Q: The target is a type I restriction enzyme HsdR N-terminal domain-containing protein from a Saprospiraceae bacterium.

Target sequence: MFYNTINCMVELDLLSHQSQLRTKQSNGQTYIWDEIRRKWLRLTPEEMVRQLILQFLMESGYSPRLIQVEKKVLYHGLDRRFDIVAYEKELIPFLLIECKSPKVQLNQATFDQIAQYNMSLTVPFLWVSNGKQNFCCQMDYENRSYQFLDHIPVPG

Starting minibinder sequence: MVLDLSDYVIKGEVEYDKENGAYEATLKSKDKTKTVHMLLFFDKIKKTYQLFLILAKKDGTVNAGLYELTKEEYEEYLNFLKENSKFKIQ

Computed backbone of the complex, before any changes:
């Protein structure tokens, strides 16, 4: 098993995907439109990251109908909430995404914790982003390991 | 691109996230046309001062940016938050 510590992060300018985002003011609060969930959400730094990622996915060819956001699933008696799950055709889970605020620092140890937490889900790709750092890996469930990628995978 | 802080007032309280060393605030322009959501923090891994801004305009458009600050710029933003906040930051 090899680490690629020199190229652990994906170079991705998520902020470049903001042009289609829309906000509104209501009762003194700022809301941002979520096209997948089709509702207005309180704007926070983490929500901004999530919306940038969703725009990136749609601009990269992911179908909006194959993306689920903040889905709660009961598994072995535990509540599991997924930030974003992207599917390939026939609703096969393809990419799991965890969104963090830019204030949250990401490193190898942080990524290991998230990857271990998600080992039971059998989704082949995992992407963790805080909007400025992007770590993406291919999961190897047989060996309980993973390999970093230099790009965000696209189904196909 | 740094905000001209003289054009803004703090809306509500400033929050401090001790775990991440981050200040969070919402600012409103004095002409009431812009709302800014601000994160001001020190990135412990890169050893740099960081500013994340989300600027929402009255027409519904939004722009976000992440900026590396000098220590002097960071202190200018931090002093603005401390002097103009109703919530004491600890």
């Amino acid at each position: 098993m090899f680490y690629n510590t020199i190229n652990c992060m994906v170079e991705l300018d998520l902020l470049s995907h903001q042009s289609q985002l829309r906000t509104k003011q209501s009762n003194g609060q700022t809301y941002i439109w979520d096209e997948i969930r089709r509702k207005w959400l309180r704007l926070t730094p983490e929500e901004m990251v999530r919306q940038l990622i969703l725009q990136f996915l749609m601009e990269s060819g992911y179908s909006p109908r194959l993306i689920q956001v903040e889905k709660k699933v009961l598994y072995h008696g535990l509540d599991r909430r997924f930030d974003i799950v992207a599917y390939e055709k026939e609703l096969i889970p393809f990419l799991l995404i965890e969104c963090k605020s830019p204030k949250v620092q990401l490193n190898q140890a942080t990524f290991d914790q998230i990857a271990q937490y998600n080992m039971s889900l059998t989704v082949p790709f995992l992407w963790v982003s805080n909007g400025k750092q992007n770590f993406c890996c291919q999961m190897d469930y047989e060996n309980r390991s993973y390999q970093f990628l230099d790009h965000i995978p696209v189904p196909g | 691109m740094v905000l001209d802080l003289s054009d803004y007032v703090i809306k509500g309280e400033v929050e401090y996230d001790k775990e991440n060393g981050a200040y969070e605030a919402t600012l409103k322009s004095k002409d009431k046309t812009k709302t800014v959501h601000m994160l001001l923090f020190f990135d412990k891994i890169k050893k740099t001062y960081q500013l994340f801004l989300i600027l929402a305009k009255k027409d519904g458009t939004v722009n976000a940016g992440l900026y590396e600050l000098t220590k002097e710029e960071y202190e200018e933003y931090l002093n603005f938050l401390k002097e103009n906040s109703k919530f004491k930051i600890q």

A: Every structure and outcome here is a computed prediction, and none has been confirmed by experiment.

Q: The first mutant is F to K at binder position 52, a strand residue resting on the target's P45 and P102. How does predicted affinity change?

A: It falls sharply, and no reliable bound arrangement emerges. The prolines offer a nonpolar surface suited to an aromatic ring, where lysine would probably bury an unpaired charge. The starting design remains the baseline.

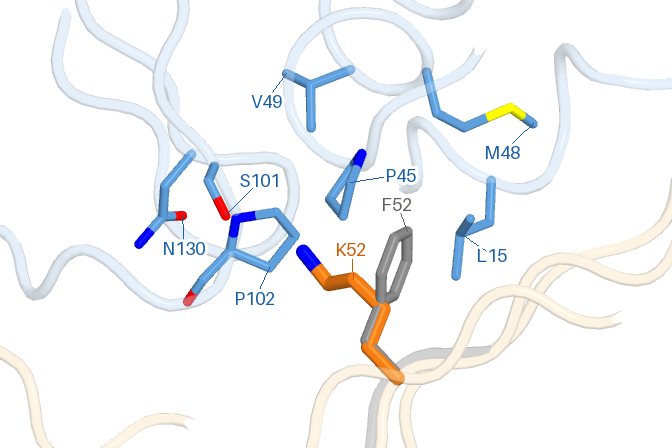
F to K at position 52, overlaid on the earlier pose near target P45, M48 and P102, with the old side chain gray, the new one orange and target residues blue. Only one of the repeated predictions is pictured each time, with dashes for its possible hydrogen bonds; some don't hold up in repeat predictions, and the text doesn't count them.

Q: Would you keep or drop T to H at position 61, where threonine only grazes the target's T23?

A: Predicted binding doesn't shift, so threonine stays. Histidine merely brushes target R22 and T23, suggesting that this side chain contributes little.

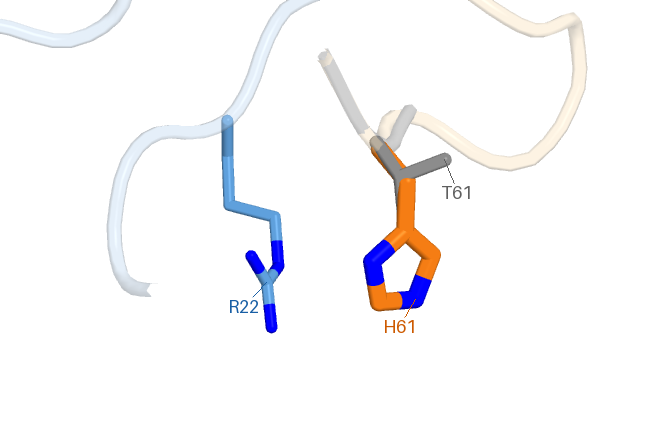
T to H at position 61, beside target R22.

Q: The neighboring binder valine lies against target L21 and T23. Can V to S at position 62 out-bind the baseline?

A: No, the prediction is a tie, and valine stays. Serine only skims target Q18, L21, T23 and M48, so the valine's packing appears dispensable.

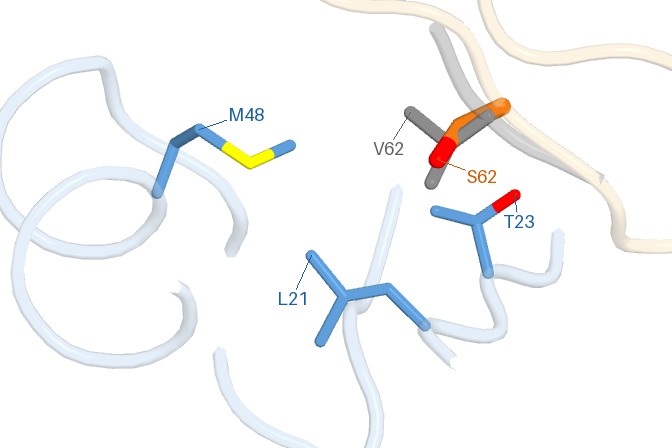
V to S at position 62, with target L21, T23 and M48.

Q: Take I to T at position 45 with A to T at position 64. The loop isoleucine contacts target Q105 and N107; the alanine touches target M48 and hydrogen-bonds to Q18 through its backbone. Would this mutant bind any differently?

A: Essentially no differently in the prediction, and neither replacement is kept. Binder T45 makes only faint contact, while T64 retains the backbone bond and packs on target L15 instead of M48. Small gains and losses may cancel.

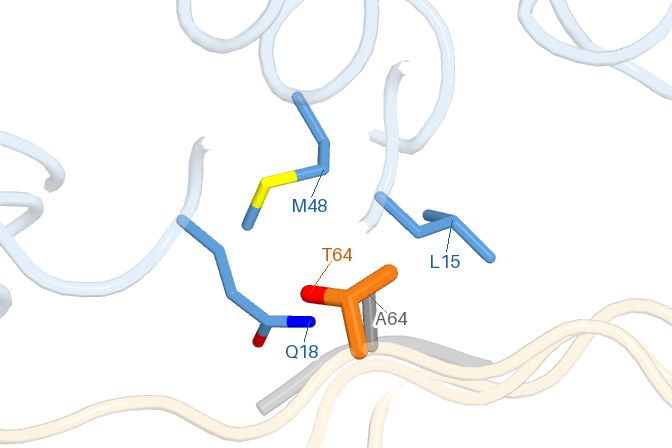
A to T at position 64, with target L15, Q18 and M48.

Q: Describe the predicted effect of D to P at position 43 with I to T at position 54. The aspartate forms a salt bridge with target K132, and the isoleucine sits against target L43 and M48.

A: Predicted affinity drops steeply, leaving no trustworthy pose. Proline removes the charge and may distort the strand, while threonine offers less hydrophobic surface. Either could be responsible, and both are discarded.

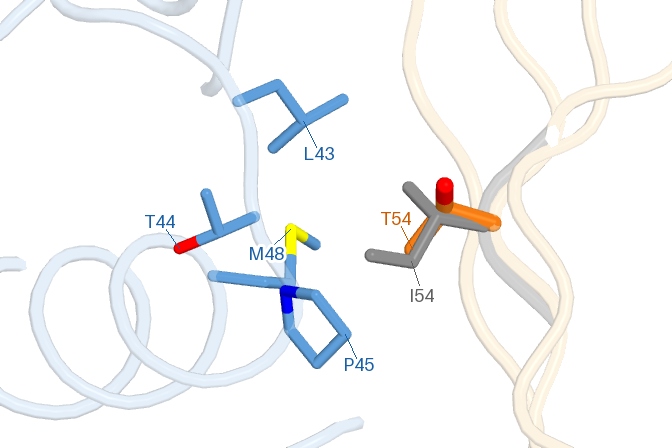
I to T at position 54, overlaid on the earlier pose near target L43, P45 and M48.

Q: Would you keep T to V at position 35 with A to V at position 64? The threonine lightly touches target Q25 and T30, and the alanine meets target Q18 and M48.

A: Keep them; predicted binding improves, and this becomes the baseline. Binder V35 packs against target Q25. Binder V64 reaches both L15 and M48 on the target and preserves the backbone bond to Q18. A fully nonpolar branch plausibly suits that patch better than threonine's hydroxyl, though the credit cannot be divided between the replacements.

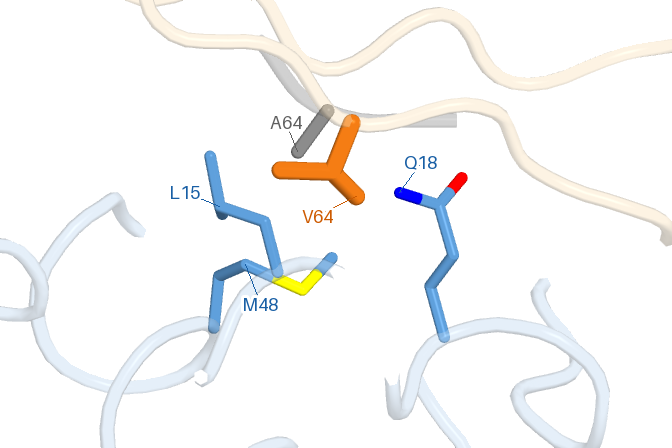
A to V at position 64, with target L15, Q18 and M48.

Q: Can A to R at position 22 with F to L at position 41 out-bind that baseline? The alanine touches target K103, and the phenylalanine covers target P102, K103 and K132.

A: No, it is predicted to fall far short. Both new residues contact target K103, but leucine loses the ring's other partners, and binder D17 loses its salt bridge to K103. Arginine may crowd or repel that lysine, and leucine may cover too little surface.

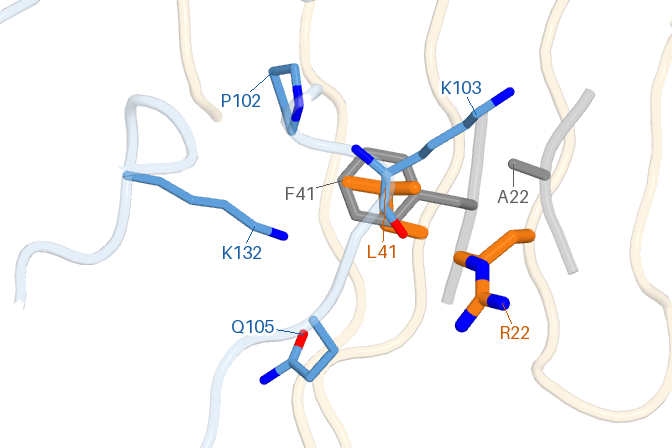
F to L at position 41 and A to R at position 22, with target P102, K103, Q105 and K132.

Q: Would G to E at position 60 with V to N at position 64 change binding? The glycine's backbone hydrogen-bonds to target T23, and the valine packs on target L15 and M48.

A: Yes, predicted binding is much weaker. Binder E60 has no lasting target contact, perhaps because the backbone bonds need a shape that glycine adopts easily. Binder N64 hydrogen-bonds to target Q18 but gives up the hydrophobic packing. Both losses are plausible causes, and the baseline stands.

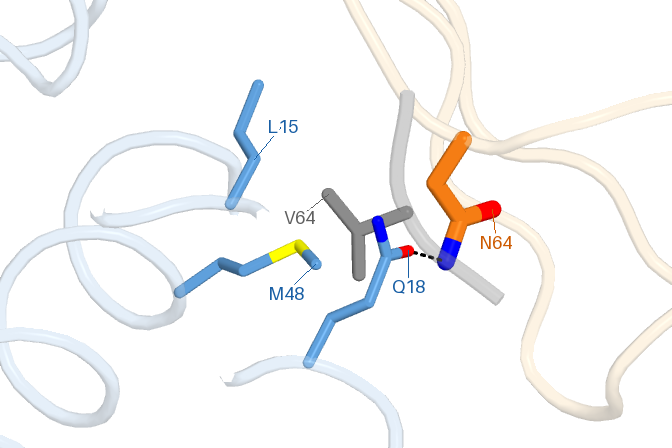
V to N at position 64, with target L15, Q18 and M48.

Q: What happens to predicted affinity with A to F at position 22 alone, replacing the alanine against target K103?

A: It falls, so alanine stays. The ring contacts target K103 and Q105, but binder D17 loses its salt bridge and N20 its packing with K103. The arginine mutant loses these too, suggesting that bulk here disturbs the residues around the lysine.

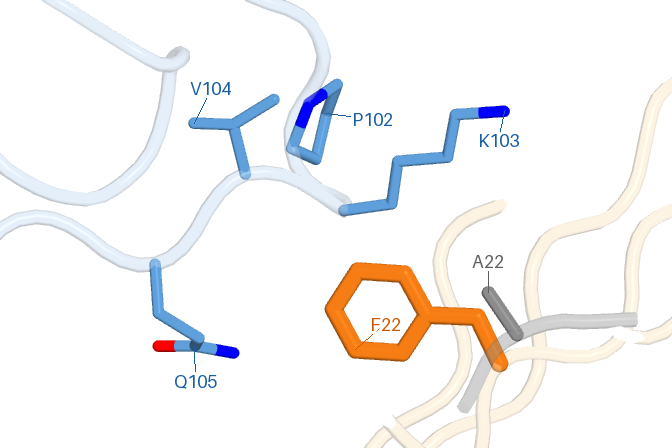
A to F at position 22, with target P102, K103, V104 and Q105.

Q: Keep or drop Q to R at position 90, the binder's last residue, which just brushes target K103?

A: It makes no real difference to predicted binding, and glutamine stays. Arginine finds no stable partner, but there is probably little to lose at this loose end.

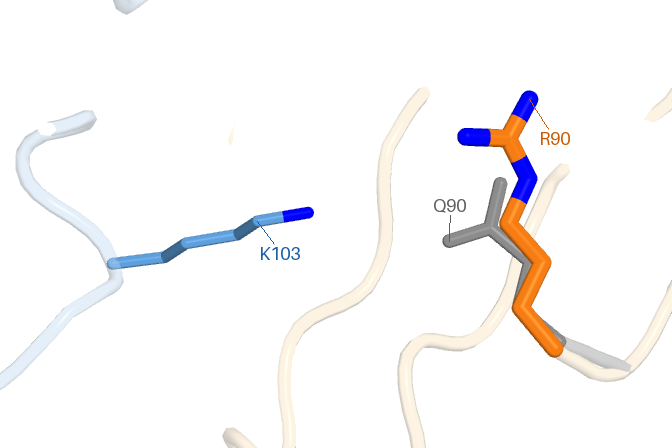
Q to R at position 90, near target K103.

Q: Can V to A at position 35 with V to W at position 62 beat the baseline? The first valine rests on target Q25, the second on target L21 and T23.

A: No, the prediction is far weaker. Tryptophan spreads over target Q18, L21, T23 and M48 and hydrogen-bonds to the L21 backbone. However, alanine hardly reaches the target, and binder H37 loses its hold on target T30. The large ring may shift the sheet, or the smaller residue may leave it unsupported.

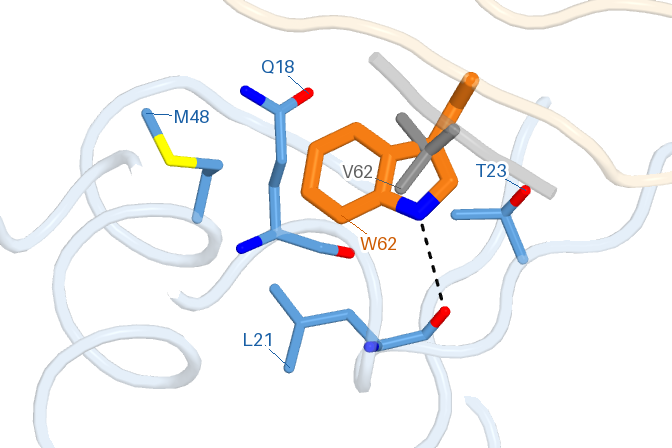
V to W at position 62, with target Q18, L21, T23 and M48.

Q: Would H to V at position 37 alter binding? This strand histidine hydrogen-bonds to target T30 and packs against T30 and L43.

A: Yes, predicted binding is stronger, and this mutant becomes the baseline. Valine packs on target L43 and P45, and binder V64 now also reaches target L52. A compact hydrophobic side chain seems to seat the sheet better, outweighing the loss of the hydrogen bond and of binder E24's salt bridge to target K103.

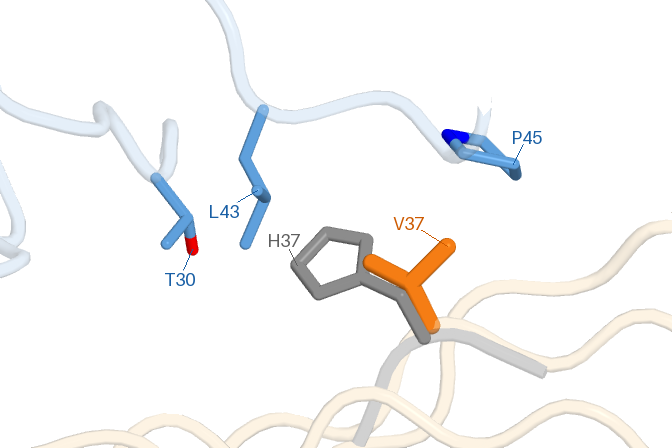
H to V at position 37, with target T30, L43 and P45.

Q: Describe the predicted change from I to S at position 45 with A to Y at position 56. The isoleucine now only skims target Q105, L106 and Q133, and the alanine sits on target T23.

A: Predicted affinity falls a long way, so both are dropped. Serine remains peripheral. Tyrosine contacts target T23, K24, Q25 and T30, but binder G60 loses its backbone-to-backbone bond with T23, and binder V37 and V64 lose some packing. The ring may wedge the surfaces apart, though this pair doesn't isolate its effect.

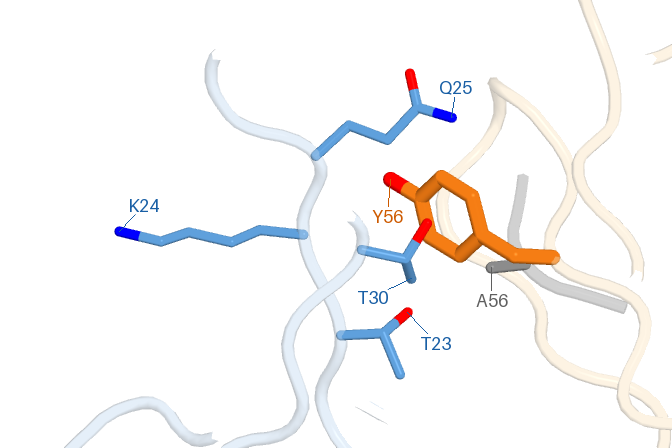
A to Y at position 56, with target T23, K24, Q25 and T30.

Q: Would you keep D to Q at position 17 with F to R at position 52? The aspartate pairs with target K103, and the phenylalanine packs on target P45, M48 and P102.

A: Drop them; predicted binding suffers badly, with no dependable pose. Glutamine cannot form the salt bridge, and arginine brings charge to a nonpolar patch. The earlier lysine result suggests that position 52 alone could account for this.

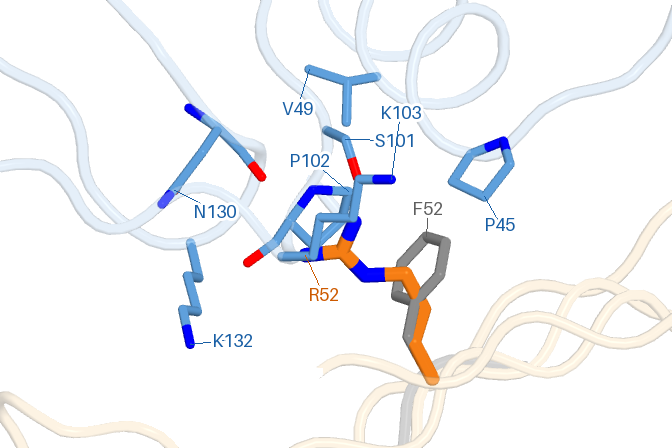
F to R at position 52, overlaid on the earlier pose near target P45, V49 and P102.

Q: Can A to V at position 56, again replacing the alanine on target T23, out-bind the baseline?

A: No, it falls short in the prediction. Valine adds contact with target T30, but binder V37 loses target L43 and binder V64 loses target L52, as in the tyrosine mutant. Even modest bulk here apparently loosens packing elsewhere.

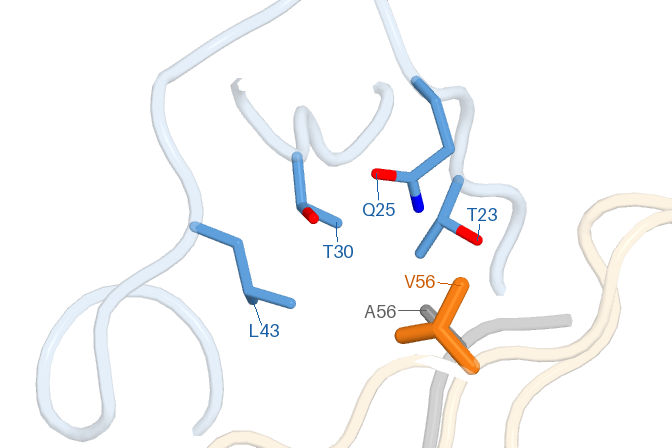
A to V at position 56, with target T23, Q25, T30 and L43.

Q: Would V to S at position 35 with K to Q at position 44 bind differently? The valine now only grazes target Q25 and T30, and the loop lysine grazes target Q105.

A: Yes, more weakly by prediction, so neither is kept. Serine gains a hydrogen bond to target T30, and glutamine still hardly touches Q105. These contacts don't explain the decline.

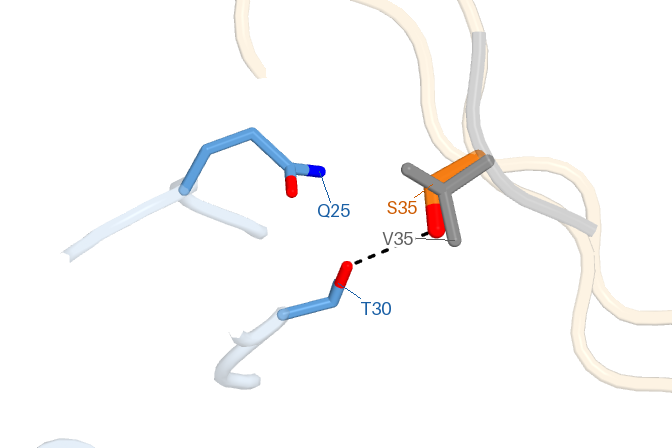
V to S at position 35, with target Q25 and T30.

Q: How does predicted affinity respond to K to E at position 57, where lysine makes slight contact with target T23?

A: It holds steady, and lysine stays. Glutamate touches T23 just as lightly, so charge probably matters little here.

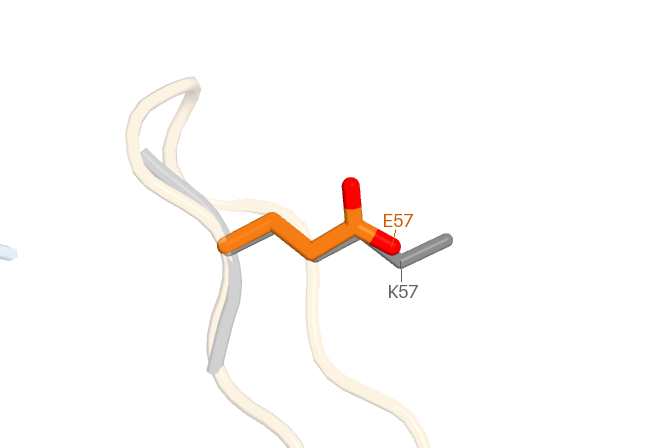
K to E at position 57, with no target residue close enough to draw.

Q: Which design comes out best overall?

A: The one carrying valines at positions 35, 37 and 64, which is predicted to bind far better than the start.

Its sequence: MVLDLSDYVIKGEVEYDKENGAYEATLKSKDKTKVVVMLLFFDKIKKTYQLFLILAKKDGTVNVGLYELTKEEYEEYLNFLKENSKFKIQ

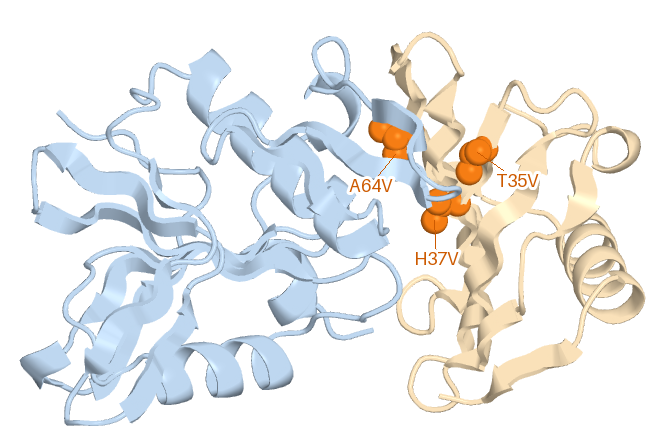
The whole final complex, with the target pale blue, the binder pale orange and the side chains that differ from the start as orange spheres.

Q: What does this target want from a binder?

A: The predictions favor a closely fitting sheet with a hydrophobic center. Binder F52, flanked by L39, F41 and I54, covers the target's L43, P45, M48 and P102. Valine at 37 extends that surface and gives the only gain traced to a single replacement. Valine also appears to suit position 64, against target L15, M48 and L52, while its value at 35 is less certain.

Around this center, the favored design keeps binder D17 and D43 paired with target K103 and K132, and glycine at 60 for backbone bonds to target T23, although these positions are only tested in pairs. Positions 57, 61 and 90 tolerate the replacements tried, and 62 accepts a smaller residue.

The predictions argue against positive charge at 52 and against enlarging the alanines at 22 and 56. An added contact or hydrogen bond tends not to help when it comes at the expense of the fit nearby.